# A minibinder for MlaB: side chains at the interface

The target is MlaB, a putative phospholipid ABC transporter protein from Atlantibacter.

Target sequence: MADNLTWLREDDRLILRGELDQETVGALWEKREAAMSEVSVIDLYAIDRVDTSGLAMLLHLVQIGRQGGKHVSLAGISDKLTTLAKLYNLPADLIPVATS

Starting binder, 81 residues: MSAEEIIEKIKEVAKKFGKVDIMLIESSNYAIIAAMVRTPKGPHLVAFFYYNGKLYINADYDKMSEEKKKLVKEYRKALGQ

Predicted complex (target, then binder):
């Protein structure tokens, strides 16, 4: 269901909409380098569902931006995403939270 | 086990199913590996979180396709999980 996840650019923000899970991450994986070009914030306010595949995708998007010299942060982190991060005992510095 | 050893075992397993593409995040005390395996039936992304000597593999087993379930089982076997 690749059309259940969409993304767009507004300035330095990558805005994700829909479901970010094992069924949808493939399309974003294919475009990950282009999607993260000049991005400093990944906006998750419009994400309705996330699973562990979605979490892994986000962590690697952050890494792509950091390798490109950007400080990348996540805005709109859901309770589900926080729960998944705690389940895997991820260090807090892997999830760079943006205020607002 | 090192991140390099984990990646080599991932490649050995994944090649049996399809083309593998791997991204690694590594620090002095953790490694996070995302392995995308592309088969004729589609893409399968599996995450491996390695922290403090423990390896965690994506556990959403009952929501996976049969092909992805087989892939994950092979990963667990090869990595001693």
């Amino acid at each position: 269901m690749a059309d259940n996840l969409t993304w767009l650019r507004e300035d330095d923000r990558l805005i994700l909409r829909g479901e970010l899970d094992q069924e949808t991450v493939g399309a974003l994986w294919e475009k990950r380098e282009a999607a993260m070009s000049e991005v400093s914030v990944i906006d998750l306010y419009a994400i309705d569902r996330v699973d562990t595949s979605g979490l892994a995708m986000l962590l690697h998007l952050v890494q792509i931006g950091r390798q490109g010299g950007k400080h990348v942060s996540l805005a709109g982190i859901s309770d589900k995403l926080t729960t998944l991060a705690k389940l895997y005992n991820l260090p807090a510095d892997l999830i760079p939270v943006a205020t607002s | 086990m090192s991140a390099e050893e984990i990646i080599e075992k991932i490649k050995e397993v994944a090649k049996k199913f399809g083309k593998v593409d791997i991204m690694l995040i590594e620090s002095s005390n953790y490694a996070i590996i995302a392995a995308m395996v592309r088969t004729p039936k589609g893409p399968h992304l599996v995450a491996f979180f390695y922290y403090n000597g423990k390896l965690y593999i994506n556990a959403d087993y009952d929501k996976m396709s049969e092909e992805k379930k087989k892939l994950v089982k092979e990963y667990r076997k090869a990595l001693g999980q």

The site on MlaB is largely helical. Its Trp29 and His60 offer broad rings, with the charged Glu30 and Arg32 nearby, while Leu55, Leu59, Tyr88, Leu90, Pro91 and Leu94 supply a mostly hydrophobic surface. The binder meets this site with four strands, loop residues and part of its second helix.

All structures and binding outcomes described here are computational predictions, and none comes from an assay. Each mutant carries one edit to the binder and is compared with the template, the best design up to that point.

## The first strand, facing target Trp29

M23Q, on the binder's first strand, is predicted to bind about as well as the template, which stays in place. Methionine here lies against the target's Trp29, His60 and Ile64. Glutamine keeps both rings but loses Ile64, and elsewhere binder Asn58 settles against target Thr52. A flexible side chain of similar length seems adequate, even with a polar tip.

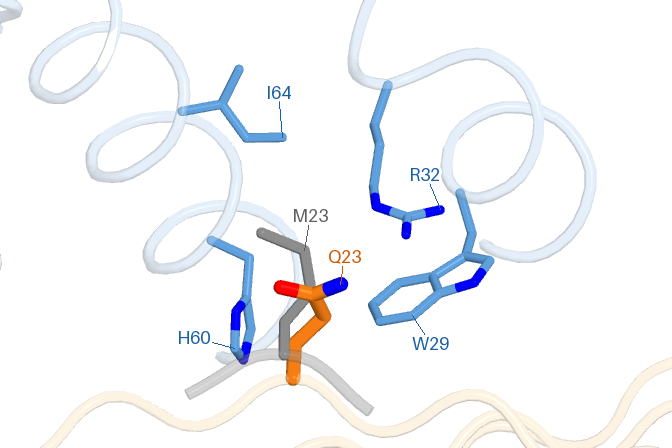
The M23Q edit, with the old side chain in gray, the new one in orange, and target Trp29, Arg32, His60 and Ile64 in blue. Each close-up shows one of several predicted models, with close polar atoms joined by dashes; the text counts only contacts that most of the models share.

D21N, on the same strand, is predicted to weaken binding. The binder's Asp21 rests against target Trp29, hydrogen-bonds to it and forms a salt bridge with target Arg32. The mutant yields no reliable pose, so its contacts cannot be read. Asparagine has nearly the shape of aspartate but is neutral, which points to the lost charge as the likely cost.

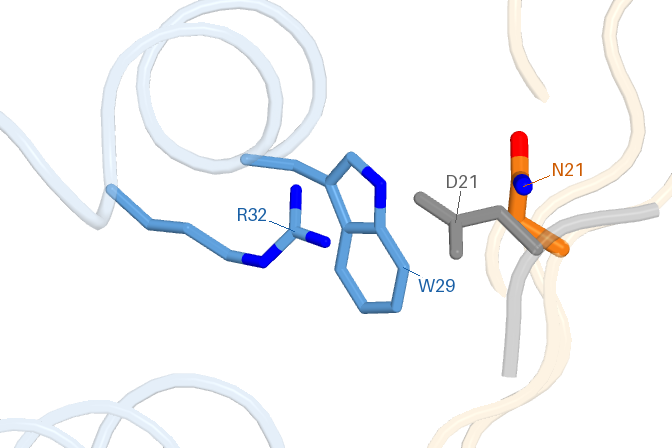
The D21N edit beside target Trp29 and Arg32.

D21L comes out far behind in the prediction. Again the binder cannot be placed with confidence. Leucine can supply neither the salt bridge to target Arg32 nor a side-chain hydrogen bond to Trp29, which may explain a larger penalty than that of the still polar asparagine. The template keeps Asp21.

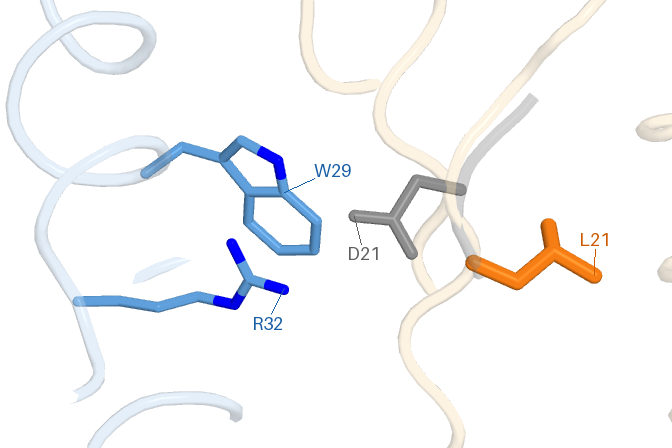
The D21L edit with target Trp29 and Arg32.

M23H is disfavored by the calculation, so methionine stays. No dependable structure shows what becomes of the contacts with target Trp29, His60 and Ile64. Since glutamine is tolerated, polarity alone is an unlikely cause. More plausibly, a rigid ring cannot follow the surface as a flexible chain does.

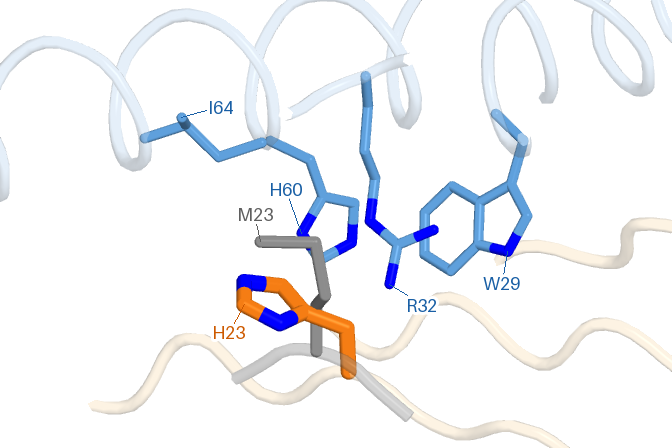
The M23H edit among target Trp29, Arg32, His60 and Ile64.

## The loop and the face of the sheet

A59Q, in the loop after the fourth strand, is predicted to bind much more tightly and becomes the template. Alanine only grazes target Tyr88, whereas glutamine lies against it and makes a hydrogen bond involving the backbone. The longer side chain probably helps anchor this loop, combining surface contact with a directional polar bond.

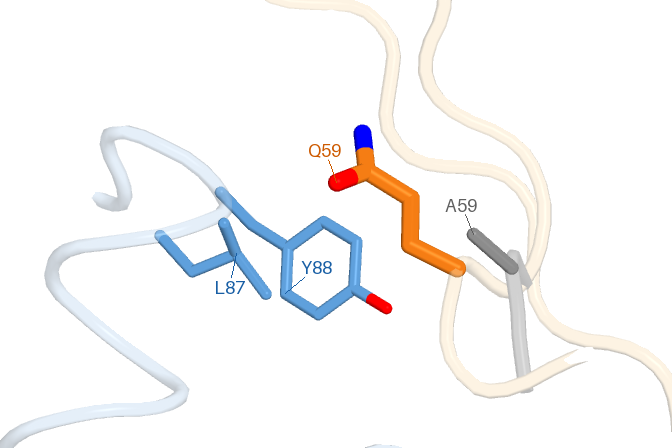
The A59Q edit near target Leu87 and Tyr88.

A34F, on the second strand, is predicted to bind far worse and is set aside. The binder's alanine fits against target Trp29 and His60, and the mutant has no trustworthy pose. The likely problem is crowding, since a space that suits a methyl group may have no room for an added phenyl ring.

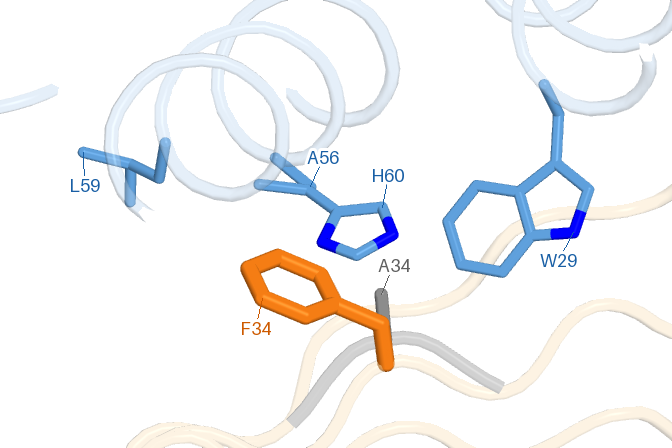
The A34F edit with target Trp29, Ala56, Leu59 and His60.

I25M, on the first strand, is predicted to strengthen binding and is carried forward. Both side chains touch target Leu59 and Gln63, but methionine exchanges His60 for Leu94. Binder Leu24 also gains a backbone hydrogen bond to target Gln63, and binder Tyr56 meets target Asn89, while binder Tyr30 loses target Pro91. The unbranched chain may reach the leucines more easily and let the strand settle.

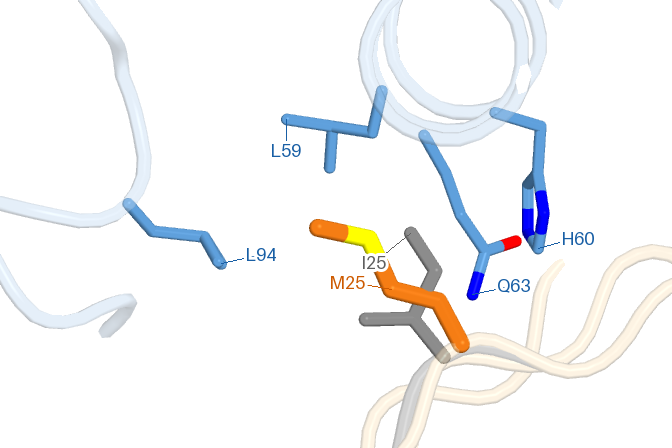
The I25M edit among target Leu59, His60, Gln63 and Leu94.

M64N, in the loop before the second helix, is strongly disfavored by the calculation and is dropped. Methionine only brushes target Gln22, and asparagine makes no lasting contact with the target. Binder Asp60 now presses against target Asp51, a like charge, but the contacts do not clearly explain so large a loss. Methionine may support the shape of the binder's own loop.

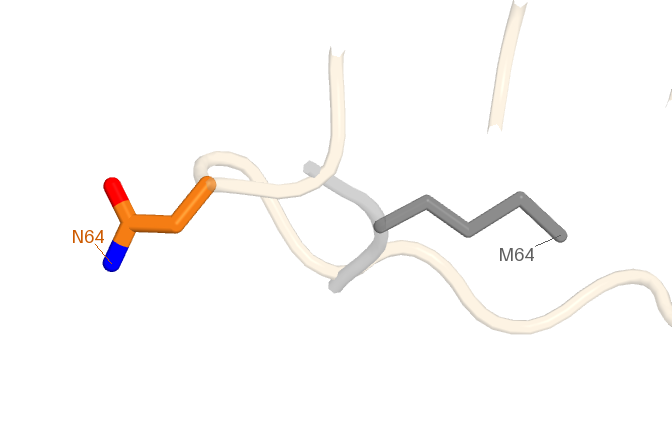
The M64N edit, with the old binder superimposed on the new pose and no target residue near enough to draw.

## The third strand and its neighbors

Y51I, on the third strand, comes out ahead in the prediction and joins the template. Tyrosine touches Asn89 and Pro91 in a target loop. Isoleucine keeps these and adds Leu90 between them, suggesting that a compact aliphatic group fits the loop more closely than a flat ring.

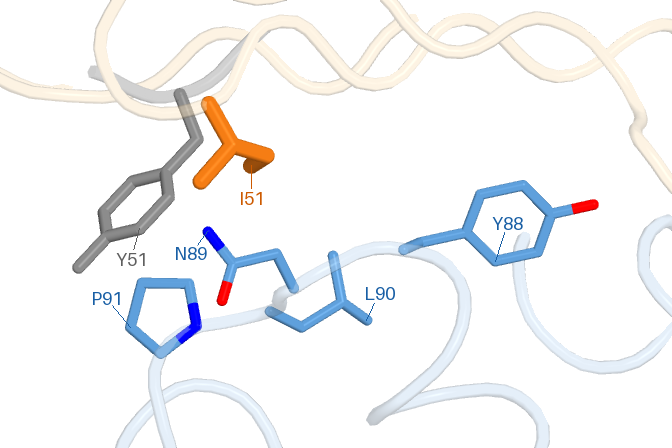
The Y51I edit beside target Tyr88, Asn89, Leu90 and Pro91.

L45G, earlier on that strand, is predicted to bind more weakly and is not kept. Leucine covers target Val25, Trp29 and Ser53, while glycine retains only the backbone hydrogen bond to Ser53. The pose also shifts. Binder Asp21 loses its hydrogen bond to target Trp29 and gains a backbone one to His60, and binder Met23 moves off target Trp29 and Arg32 onto Leu59 and Gln63. Leucine's bulk apparently helps position the sheet.

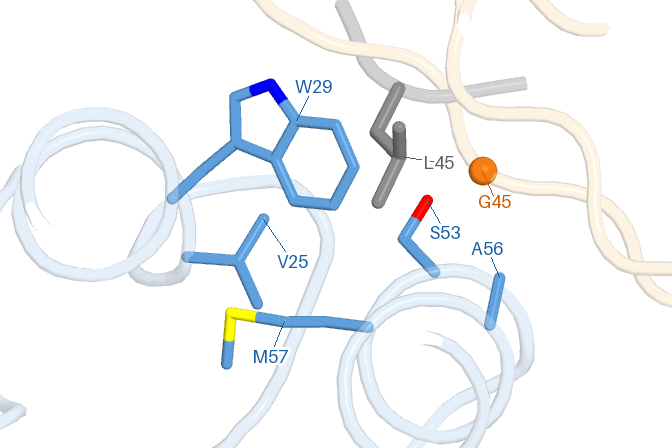
The L45G edit with target Val25, Trp29, Ser53, Ala56 and Met57.

D21E, back on the first strand, leaves predicted binding essentially unchanged, and the template retains aspartate. Glutamate reproduces the packing and hydrogen bond with target Trp29 and the salt bridge with Arg32. Taken with the asparagine and leucine mutants, this suggests that the carboxylate matters more than the exact length of the side chain.

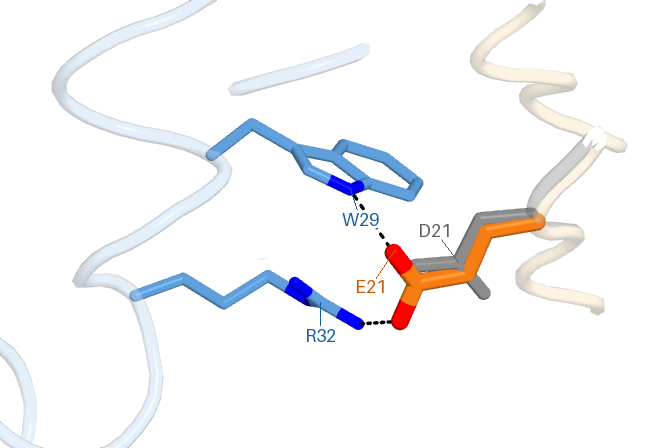
The D21E edit next to target Trp29 and Arg32.

F49Y, on the third strand, is predicted to weaken binding greatly, so phenylalanine remains. Either ring contacts target Leu55, Tyr88 and Leu90, and tyrosine adds hydrogen bonds to the backbone of Thr52 and Ala56. Binder Tyr30 regains target Pro91, but binder Leu45 loses its packing and backbone bond with target Ser53, and binder Tyr56 leaves target Asn89. Burying a hydroxyl means stripping away its water and finding room for it, and here those costs probably exceed what the new bonds return.

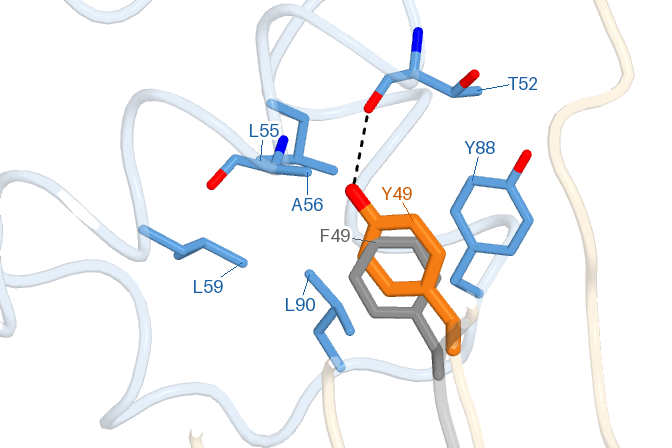
The F49Y edit among target Thr52, Leu55, Ala56, Leu59, Tyr88 and Leu90.

## The sheet, from target Trp29 to Pro91

A34S, on the second strand, is favored by the calculation and becomes the template. In the preceding template, alanine touches only target Trp29. Serine touches both Trp29 and His60 and hydrogen-bonds to the histidine. Elsewhere, binder Phe49 gains target Leu59 and binder Tyr56 loses target Asn89. Serine seems small enough for a space that excludes phenylalanine, and its hydroxyl finds a ready partner.

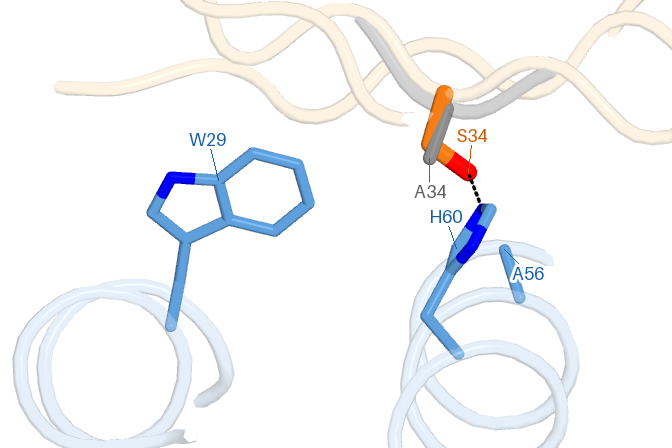
The A34S edit with target Trp29, Ala56 and His60.

I51Y, which restores the third strand's original tyrosine, is predicted to bind worse. Contact with target Leu90 disappears again, while Asn89 and Pro91 remain in reach. Binder Ile32 picks up target Leu59, and binder Phe49 trades that leucine for target Thr52. The reversal agrees with the earlier comparison and supports a role for the Leu90 contact. Isoleucine stays.

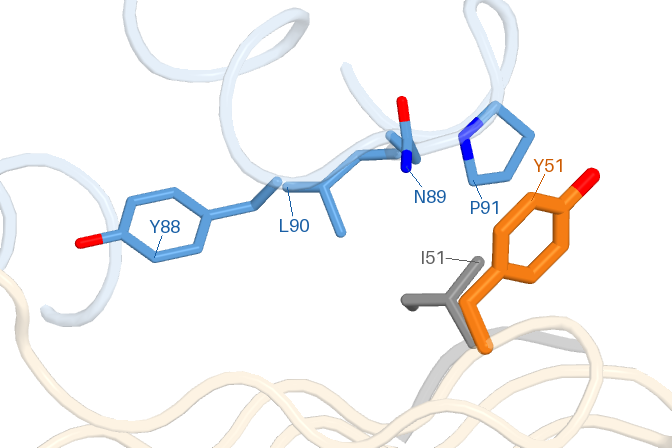
The I51Y edit beside target Tyr88, Asn89, Leu90 and Pro91.

M36I, on the second strand, is predicted to bind much more weakly and is discarded. Both residues lie against target Trp29. Binder Phe49 loses target Leu59, yet binder Lys68 gains a hydrogen bond to target Gln22, and binder Lys63 moves away from the like charge of target Lys80. These mixed changes do not account for the size of the loss. Isoleucine's branch near the backbone may fit the tryptophan poorly.

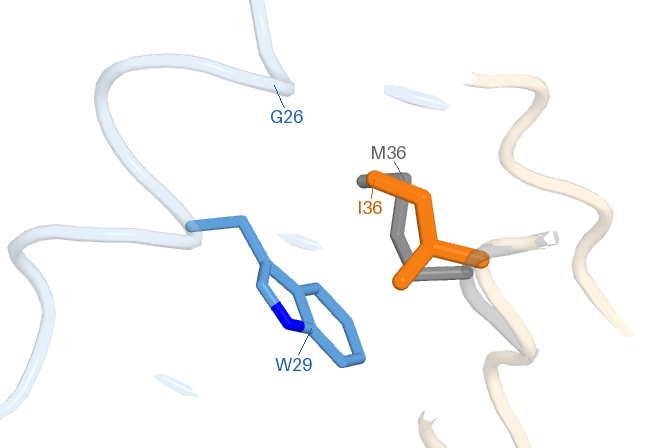
The M36I edit near target Gly26 and Trp29.

M23V, on the first strand, comes out behind in the prediction, leaving the template unchanged. Methionine spans target Trp29, Arg32, His60 and Ile64, whereas valine reaches only the rings. Binder Leu24 loses its backbone hydrogen bond to target Gln63, though binder Met25 and Tyr30 gain target His60 and Pro91, respectively. Glutamine also misses Ile64 without penalty, so valine's short, branched shape and its effect on the strand are likelier causes.

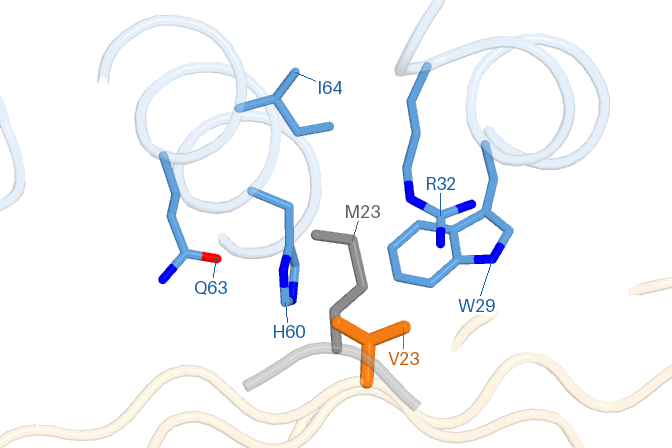
The M23V edit among target Trp29, Arg32, His60, Gln63 and Ile64.

## The interface as a whole

The best design of the series combines I25M, A34S, Y51I and A59Q. It is predicted to bind far more tightly than the starting binder, and its interface is modelled with confidence.

Final sequence: MSAEEIIEKIKEVAKKFGKVDIMLMESSNYAIISAMVRTPKGPHLVAFFYINGKLYINQDYDKMSEEKKKLVKEYRKALGQ

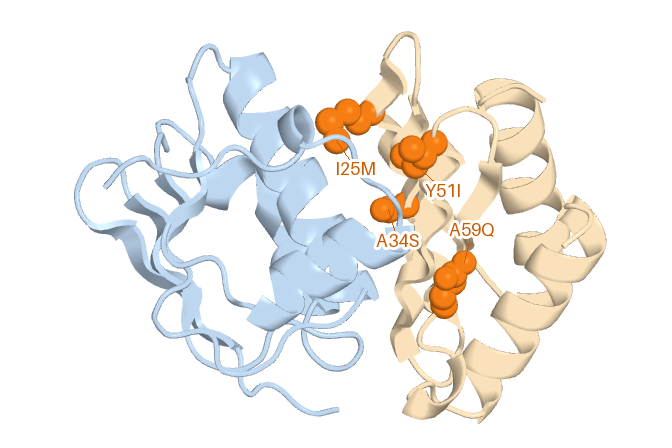
The whole final complex, with the target in pale blue, the binder in pale orange and the side chains that differ from the start as orange spheres.

Around target Trp29, Arg32 and His60, the predictions favor a carboxylate at binder position 21, either aspartate or glutamate, and a long, flexible chain at 23, either methionine or glutamine. They prefer a small residue at 34, with serine able to bond to the histidine, along with methionine at 36 and leucine at 45.

Toward the target's leucines and Tyr88, they favor methionine at binder position 25, phenylalanine at 49, isoleucine at 51 and glutamine at 59. Methionine is also preferred to asparagine at 64, despite making little contact with the target.

The calculations advise against neutralizing binder position 21, putting histidine or valine at 23, crowding 34, placing isoleucine at 36, removing the side chain at 45, or using tyrosine at 49 or 51. On this surface, an added hydrogen bond appears to help only when the side chain that makes it also fits the surrounding packing.